Mutations in a minibinder designed against an Actinomycetes HMA domain-containing protein

Target, an HMA domain-containing protein from Actinomycetes: MRQLNLFVGGMGCRGCVREVTALLRDVPGVETVSADTARSVIRLSGTMQPDSVIAAFNGSTFTPTLLPPTLESDAAEHDRGATTE

Starting binder, 72 residues: SESIEDLIEDIKDLAKEVEDPNMRKGAKQFIDDRLEMVRQGADREEIRENLRGFLSILRYYLRENRRRRRRQ

Modelled complex:
């Protein structure tokens, strides 16, 4: 199981979050697609390959960039370590 | 409160630190799309929230890049 975060340039006036979401759901191995419209970020989970995710945008006007993994679950892990403070 | 123009200038300032050309192109596209929303008369509070959200993404992205640069 893999999680990917994408910033997608061009997902505004021209593009539709629904269009990007549908495009990504066709990528082999994608199980969930969640959109954060305010940030122009798409969060994916599944067994998909990152290269396949990027390739799904070929021929589109969207500009995808893989973001570093979030560390929000590290807040829970940090909570385990923070008790030493 | 914060104007749309102020938020866009903040984004432009942070984007100067981005070395990845794709990320810079995407940031320009993001800004241009929000300016088009202004021209179309979209809700200004929604546009400001979008810009603030992107600022958060840029700060996170640059913080992680700074961590990588320390390894070099």
């Amino acid at each position: 199981m893999r999680q990917l975060n994408l910033f997608v340039g061009g997902m505004g006036c021209r593009g539709c979050v629904r269009e990007v979401t549908a495009l990504l759901r066709d990528v082999p191995g994608v199980e969930t697609v969640s959109a954060d419209t305010a940030r122009s970020v798409i969060r994916l989970s599944g067994t998909m390959q990152p290269d396949s995710v990027i390739a799904a945008f070929n021929g589109s006007t969207f500009t995808p960039t893989l973001l570093p993994p979030t560390l929000e679950s590290d807040a829970a892990e940090h909570d385990r370590g923070a008790t030493t403070e | 409160s914060e104007s749309i123009e102020d938020l866009i200038e903040d984004i432009k300032d942070l984007a100067k630190e981005v070395e990845d050309p794709n990320m810079r192109k995407g940031a320009k596209q993001f800004i241009d799309d929000r300016l088009e929303m202004v021209r179309q008369g979209a809700d200004r509070e929604e546009i400001r929230e979008n810009l603030r959200g992107f600022l958060s993404i840029l700060r996170y992205y640059l913080r992680e890049n700074r961590r990588r640069r320390r390894r070099q």

The site on the target comprised strand residues F7, G9, S40, V41 and T63 to L66, helical residues T37 to R39, and loop residues G10 to C13, T61 and L67 to L71. The starting binder faced it with helices 2 and 3. From helix 2, M23 and F30 lay against target F7, while Q29 hydrogen-bonded to target T63 and the backbone of T61. From helix 3, F54 also met target F7, I57 rested on target R39, V41 and L67, and Y60 hydrogen-bonded to the backbone of target P68 and P69.

All structures and effects on binding were computed rather than measured. Each round mutated the best design so far, termed the parent, and compared the variant with it.

(1) A to P at position 27 was predicted to weaken binding greatly. Binder A27 had only grazed target F7, and the variant could not be placed reliably on the target. Proline lacks the backbone NH that a helix needs for hydrogen bonding, so it probably distorted helix 2 between the contacting residues M23 and F30.

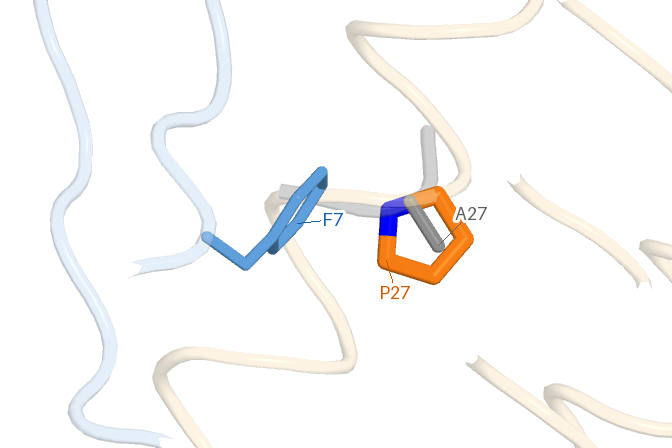
A to P at position 27 near target F7, with the variant laid onto the parent's pose; in close-ups the old side chain is gray, the new one orange and target residues blue. The close-ups each come from a single predicted structure, whose polar contacts are dashed; the discussion ignores those that don't recur across predictions.

(2) The combination of N to Y at position 22, A to F at 27, F to L at 54 and S to D at 56 ranked lower than the parent. Binder Y22 kept the contact with target T63, F27 and L54 both lay against target F7, and D56 formed a new salt bridge with target R39. Binder M37 also reached target G12. These seemingly favorable contacts did not explain the decline, and no single mutation could be blamed.

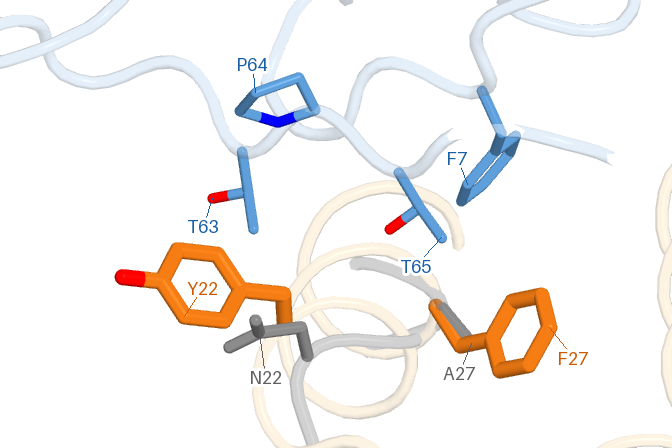
N to Y at position 22 and A to F at 27, with target F7, T63, P64 and T65.

(3) For K to R at position 25, the predicted effect was negative. Binder K25 in helix 2 had rested against target T63, whereas arginine only brushed it. The positive charge was conserved, which suggested that side-chain shape mattered here.

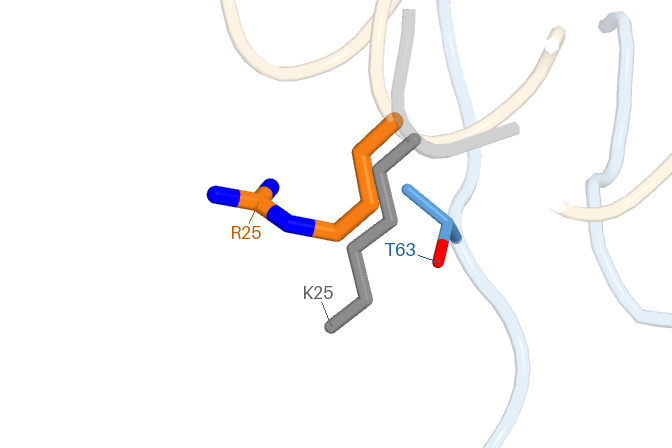
K to R at position 25, with target T63.

(4) A variant with K to R at position 12, A to V at 27, F to Y at 30 and I to A at 57 ranked much worse. Its placement on the target was uncertain. In the parent, binder K12 had no lasting target contact, A27 and F30 lay by target F7, and I57 covered target R39, V41 and L67. Alanine would cover far less of that patch, and valine favors helices less than alanine, but neither cost was isolated.

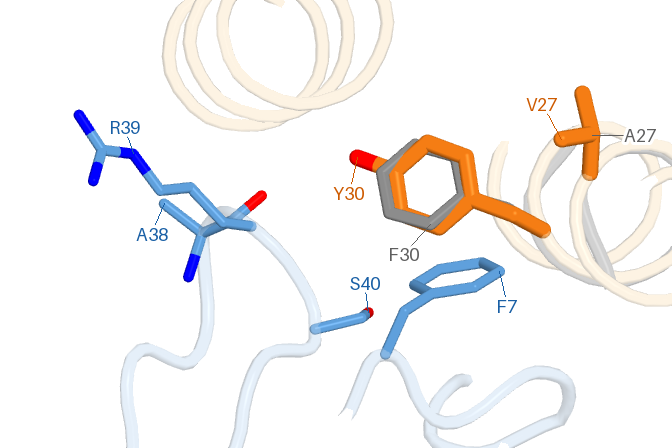
F to Y at position 30 and A to V at 27, laid onto the parent's pose, with target F7, A38, R39 and S40.

(5) K to D at position 25 had a strongly negative predicted effect. No dependable binding arrangement emerged. Aspartate reverses the charge, forms helices poorly and lacks the long aliphatic stem that lysine could lay against target T63; any of these might have contributed.

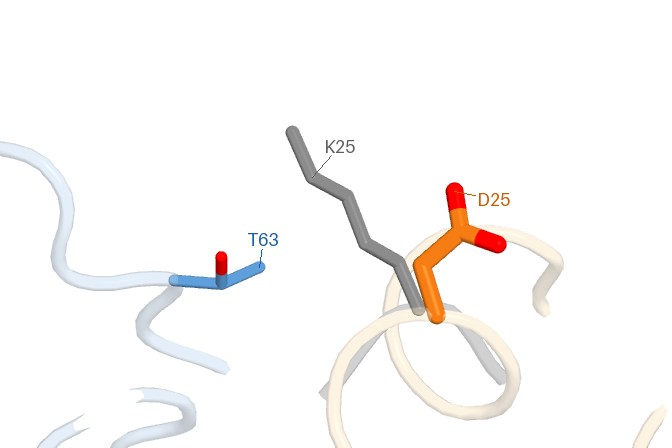
K to D at position 25, laid onto the parent's pose, with target T63.

(6) M to L at position 23 was predicted to weaken binding. Binder M23 had touched both F7 and T65 on neighboring target strands, and with leucine the complex was no longer modelled with confidence. Both side chains are hydrophobic, so the unbranched, flexible methionine probably fitted this surface better.

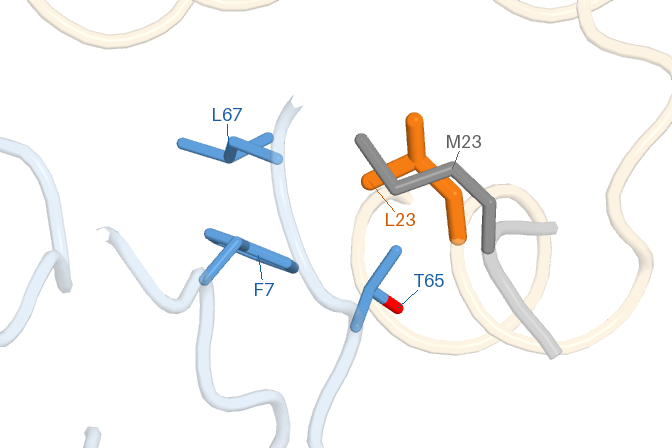
M to L at position 23, with target F7, T65 and L67.

(7) Together, N to Y at position 22, F to Y at 30, D to L at 33 and Y to S at 60 ranked worse. Binder Y22 stayed on target T63, and Y30 kept target F7 and S40 while adding a hydrogen bond to the A38 backbone. Binder R34 gained one to the backbone of target T37, and L33 met target G10 instead of G12. Binder S60 touched target L71 but lacked the tyrosine's hydrogen bonds to the P68 and P69 backbone, a loss that may have outweighed the gains.

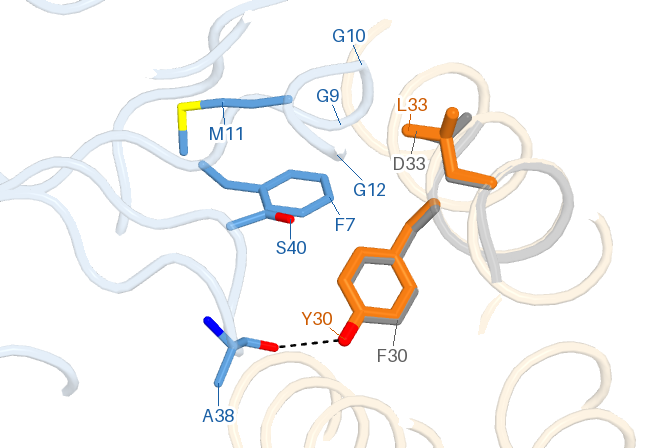
F to Y at position 30 and D to L at 33, with the parent laid onto the new pose, near target F7, G9 to G12, A38 and S40.

(8) K to L at position 25 ranked lower. The variant found no well-defined position on the target, so a nonpolar side chain apparently could not substitute for lysine against target T63. Considered with arginine and aspartate, this suggested a preference for lysine's combination of a slender stem and a charged tip.

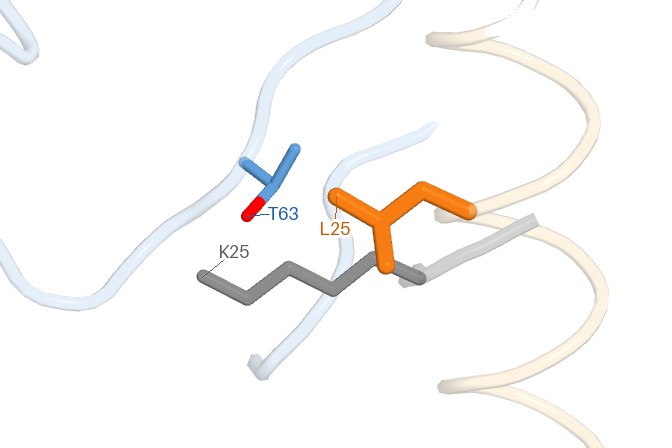
K to L at position 25, with target T63.

(9) N to E at position 65 was predicted to strengthen binding greatly, and the variant became the parent. Neither side chain at this helix 3 position made a lasting target contact. Elsewhere, however, binder F30 gained contact with target R39, binder R34 hydrogen-bonded to the backbone of target T37, and binder Y61 settled against target P68. The effect was presumably indirect: glutamate favors helices more than asparagine and could pair with the binder's C-terminal arginines, steadying helix 3.

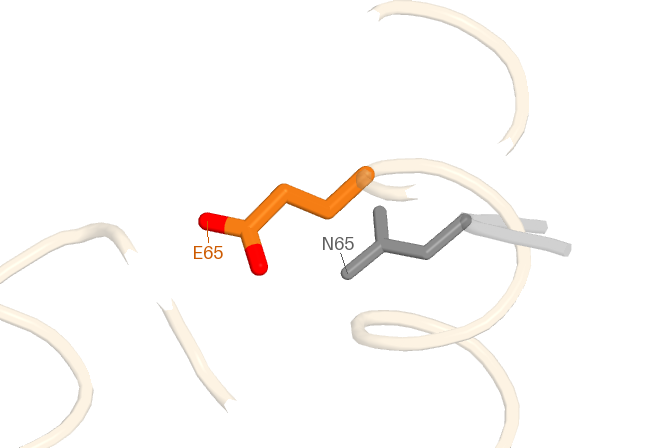
N to E at position 65, with no target residue close enough to be drawn.

(10) Q to N at position 29 ranked far below the new parent. Binder Q29 had lain over target G9 and G10 and hydrogen-bonded to T63 and the T61 backbone, whereas the variant had no reliable placement. Asparagine carries the same amide on a chain one carbon shorter, and probably could not reach those partners.

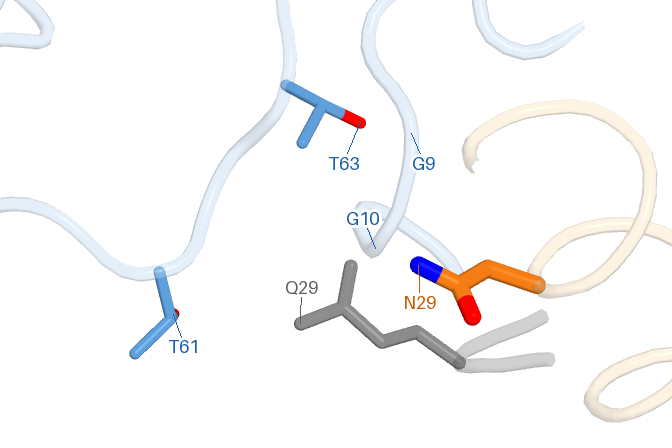
Q to N at position 29, with target G9, G10, T61 and T63.

(11) M to L at position 23, now in the E65 background, had a large negative predicted effect. Binder L23 still touched target F7 but no longer T65. Also lost were the contacts of binder K25 with target T63 and binder Y61 with target T65, and the hydrogen bond from binder R34 to target T37. As in round 6, methionine's reach appeared to help seat the binder.

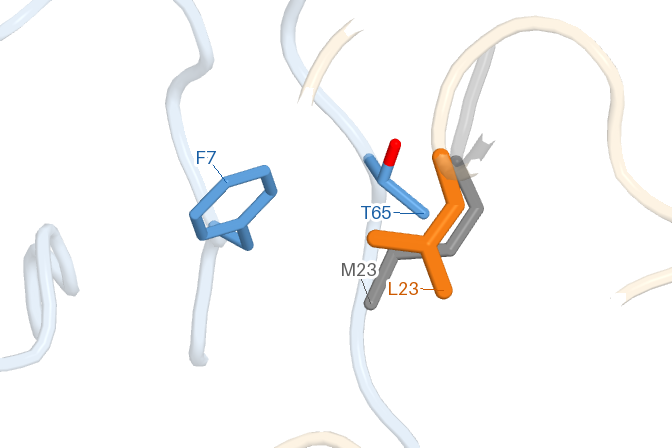
M to L at position 23, with target F7 and T65.

(12) With N to K at position 22, the design ranked worse. Both side chains lay against target T63, so the contacts offered no explanation for the difference.

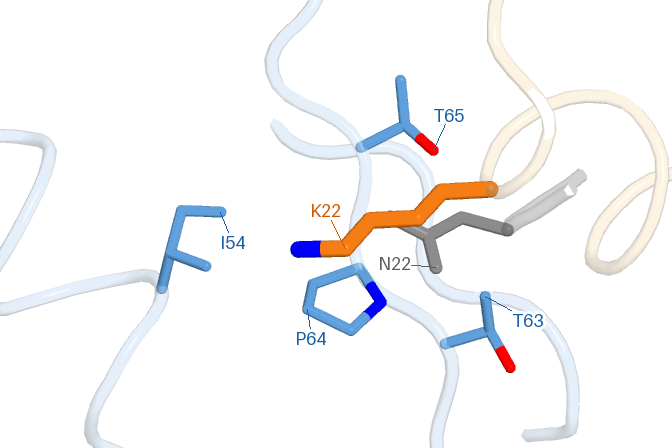
N to K at position 22, with target I54, T63, P64 and T65.

(13) D to S at position 20, N to Q at 22, Q to R at 29 and G to I at 53 were jointly predicted to weaken binding sharply. The resulting complex was too uncertain to read. In the parent, binder D20 and G53 had only skimmed target T65 and R39, respectively, and N22 had met target T63. Replacing the hydrogen-bonding amide of Q29 with a longer, charged group was a plausible cause in view of round 10, though it was not tested alone.

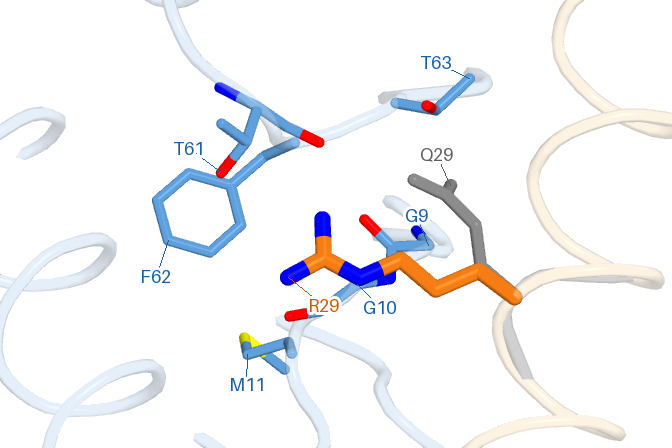
Q to R at position 29, laid onto the parent's pose, with target G9 to M11 and T61 to T63.

(14) The predicted effect of N to F at position 50, G to Q at 53, F to S at 54 and E to F at 64 was strongly negative. Binder F50 and F64 kept the contacts with target A38 and P68, respectively, Q53 lay against target A38 and R39, and the M23 backbone gained a hydrogen bond to target T65. However, binder S54 no longer reached target F7, binder F30 lost target F7 and R39, and binder R34 lost its hydrogen bond to the target A38 backbone. Reduced hydrophobic cover over F7 was a likely contributor.

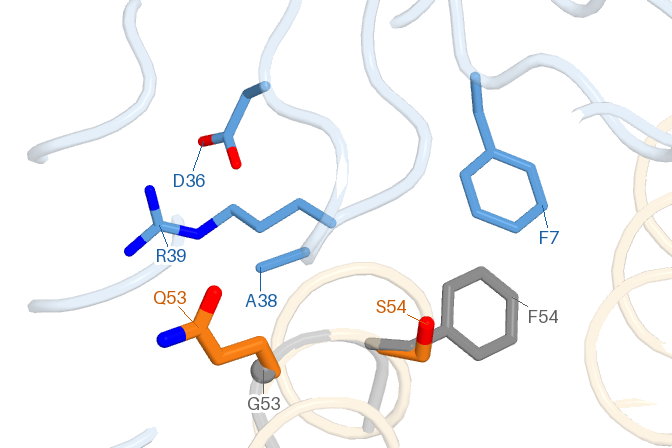
G to Q at position 53 and F to S at 54, with the parent laid onto the new pose, near target F7, D36, A38 and R39.

(15) Combining M to E at position 23, F to H at 30, Y to F at 61 and E to I at 64 ranked much lower. No convincing docked arrangement was obtained. In the parent, binder Y61 had met target T65 and P68, E64 had met P68, and M23 and F30 had flanked target F7. Placing charged and polar groups beside that nonpolar ring was probably costly, although the mutations could not be separated.

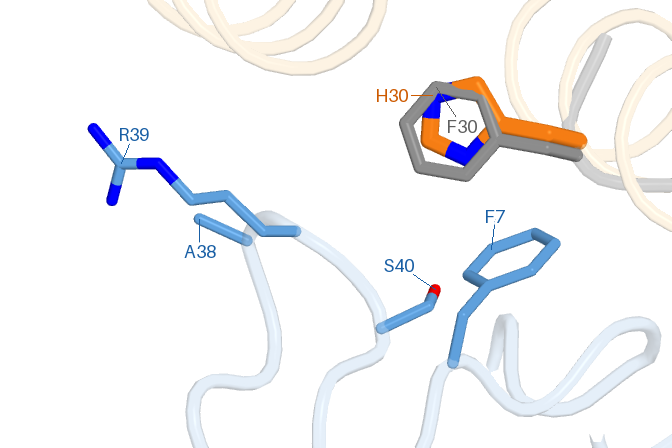
F to H at position 30, laid onto the parent's pose, with target F7, A38, R39 and S40.

(16) N to Y at position 22, G to L at 26, N to L at 50 and G to W at 53 were together predicted to weaken binding substantially. The binder adopted a different pose. Its Y22 moved from target T63 to G9 and G10, hydrogen-bonding to the G10 backbone, while L26 met target G9, L50 met A38 and R39, and W53 met R39, V41 and L67. Both binder glycines had sat close to the target, so bulky replacements may have forced the shift.

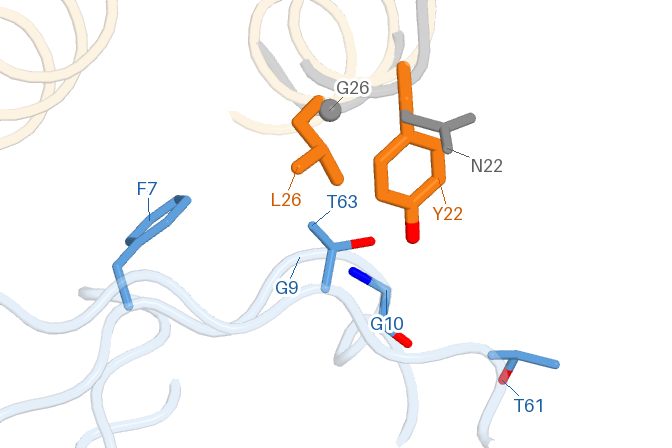
N to Y at position 22 and G to L at 26, with the parent laid onto the new pose, near target F7, G9, G10, T61 and T63.

(17) For F to L at position 54, the predicted effect was positive, and the mutation was carried forward. Leucine maintained the hydrophobic contact with target F7. In addition, the backbone of binder M23 hydrogen-bonded to target T65, and binder M37 reached target G12. The smaller side chain may have allowed the helices to settle differently. This mutation had also been present in round 2, showing that a group's outcome need not apply to each member.

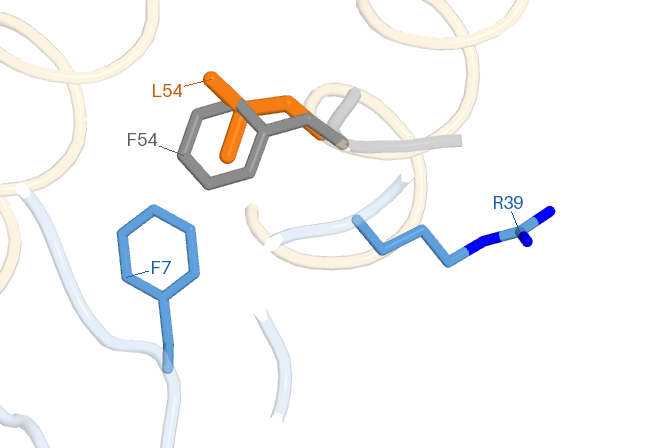
F to L at position 54, with target F7 and R39.

(18) K to R at position 16, E to R at 36, L to F at 54 and S to P at 56 ranked higher, and this variant became the parent. The restored binder F54 lay against target F7, as leucine had. Binder R36 newly grazed target G12, while positions 16 and 56 had no lasting target contact before or after. The contacts did not account for the gain, which could not be assigned to any one mutation. Unlike the proline at position 27, P56 was tolerated within a helix, at least in this combination.

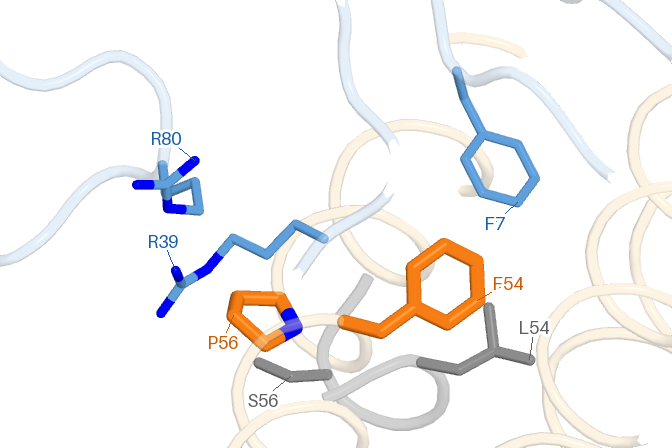
L to F at position 54 and S to P at 56, with target F7, R39 and R80.

The round 18 variant was the best design overall. It ranked far higher than the starting binder, and its interface was predicted with confidence. It differed from the start by K to R at position 16, E to R at 36, S to P at 56 and N to E at 65.

Final binder: SESIEDLIEDIKDLAREVEDPNMRKGAKQFIDDRLRMVRQGADREEIRENLRGFLPILRYYLREERRRRRRQ

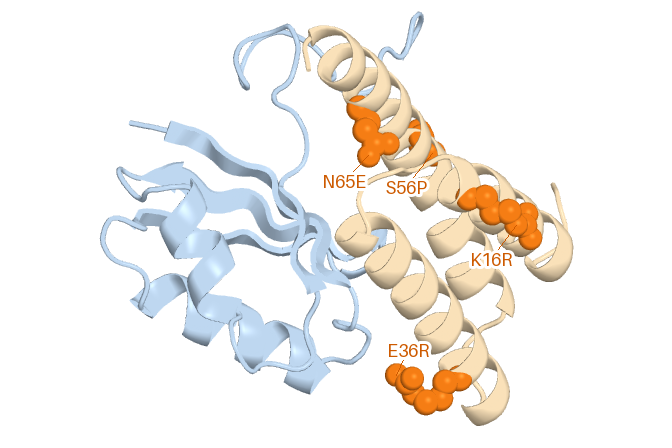
The whole final complex, with the target pale blue, the binder pale orange and side chains that differ from the start shown as orange spheres.

Overall, the predictions favored a binder that surrounded target F7 with hydrophobic side chains: flexible methionine at position 23, phenylalanine at 30, and phenylalanine or leucine at 54. They favored glutamine at 29, long enough to hydrogen-bond to target T61 and T63, with asparagine at 22 and lysine at 25 against T63. In the best model, binder D33 and R34 hydrogen-bonded to the target backbone at G12 and at T37 and A38, respectively, I57 covered target R39 and L67, and Y60 and Y61 held the region around target P68. Glutamate at 65 was favored despite making no lasting target contact.

The predictions disfavored proline at position 27, a shorter amide at 29, leucine at 23, lysine at 22, and every replacement tried at 25. On the weaker evidence of combined mutations, they also disfavored polar groups facing target F7, small residues at 57 or 60, and bulky residues in place of binder G26 and G53.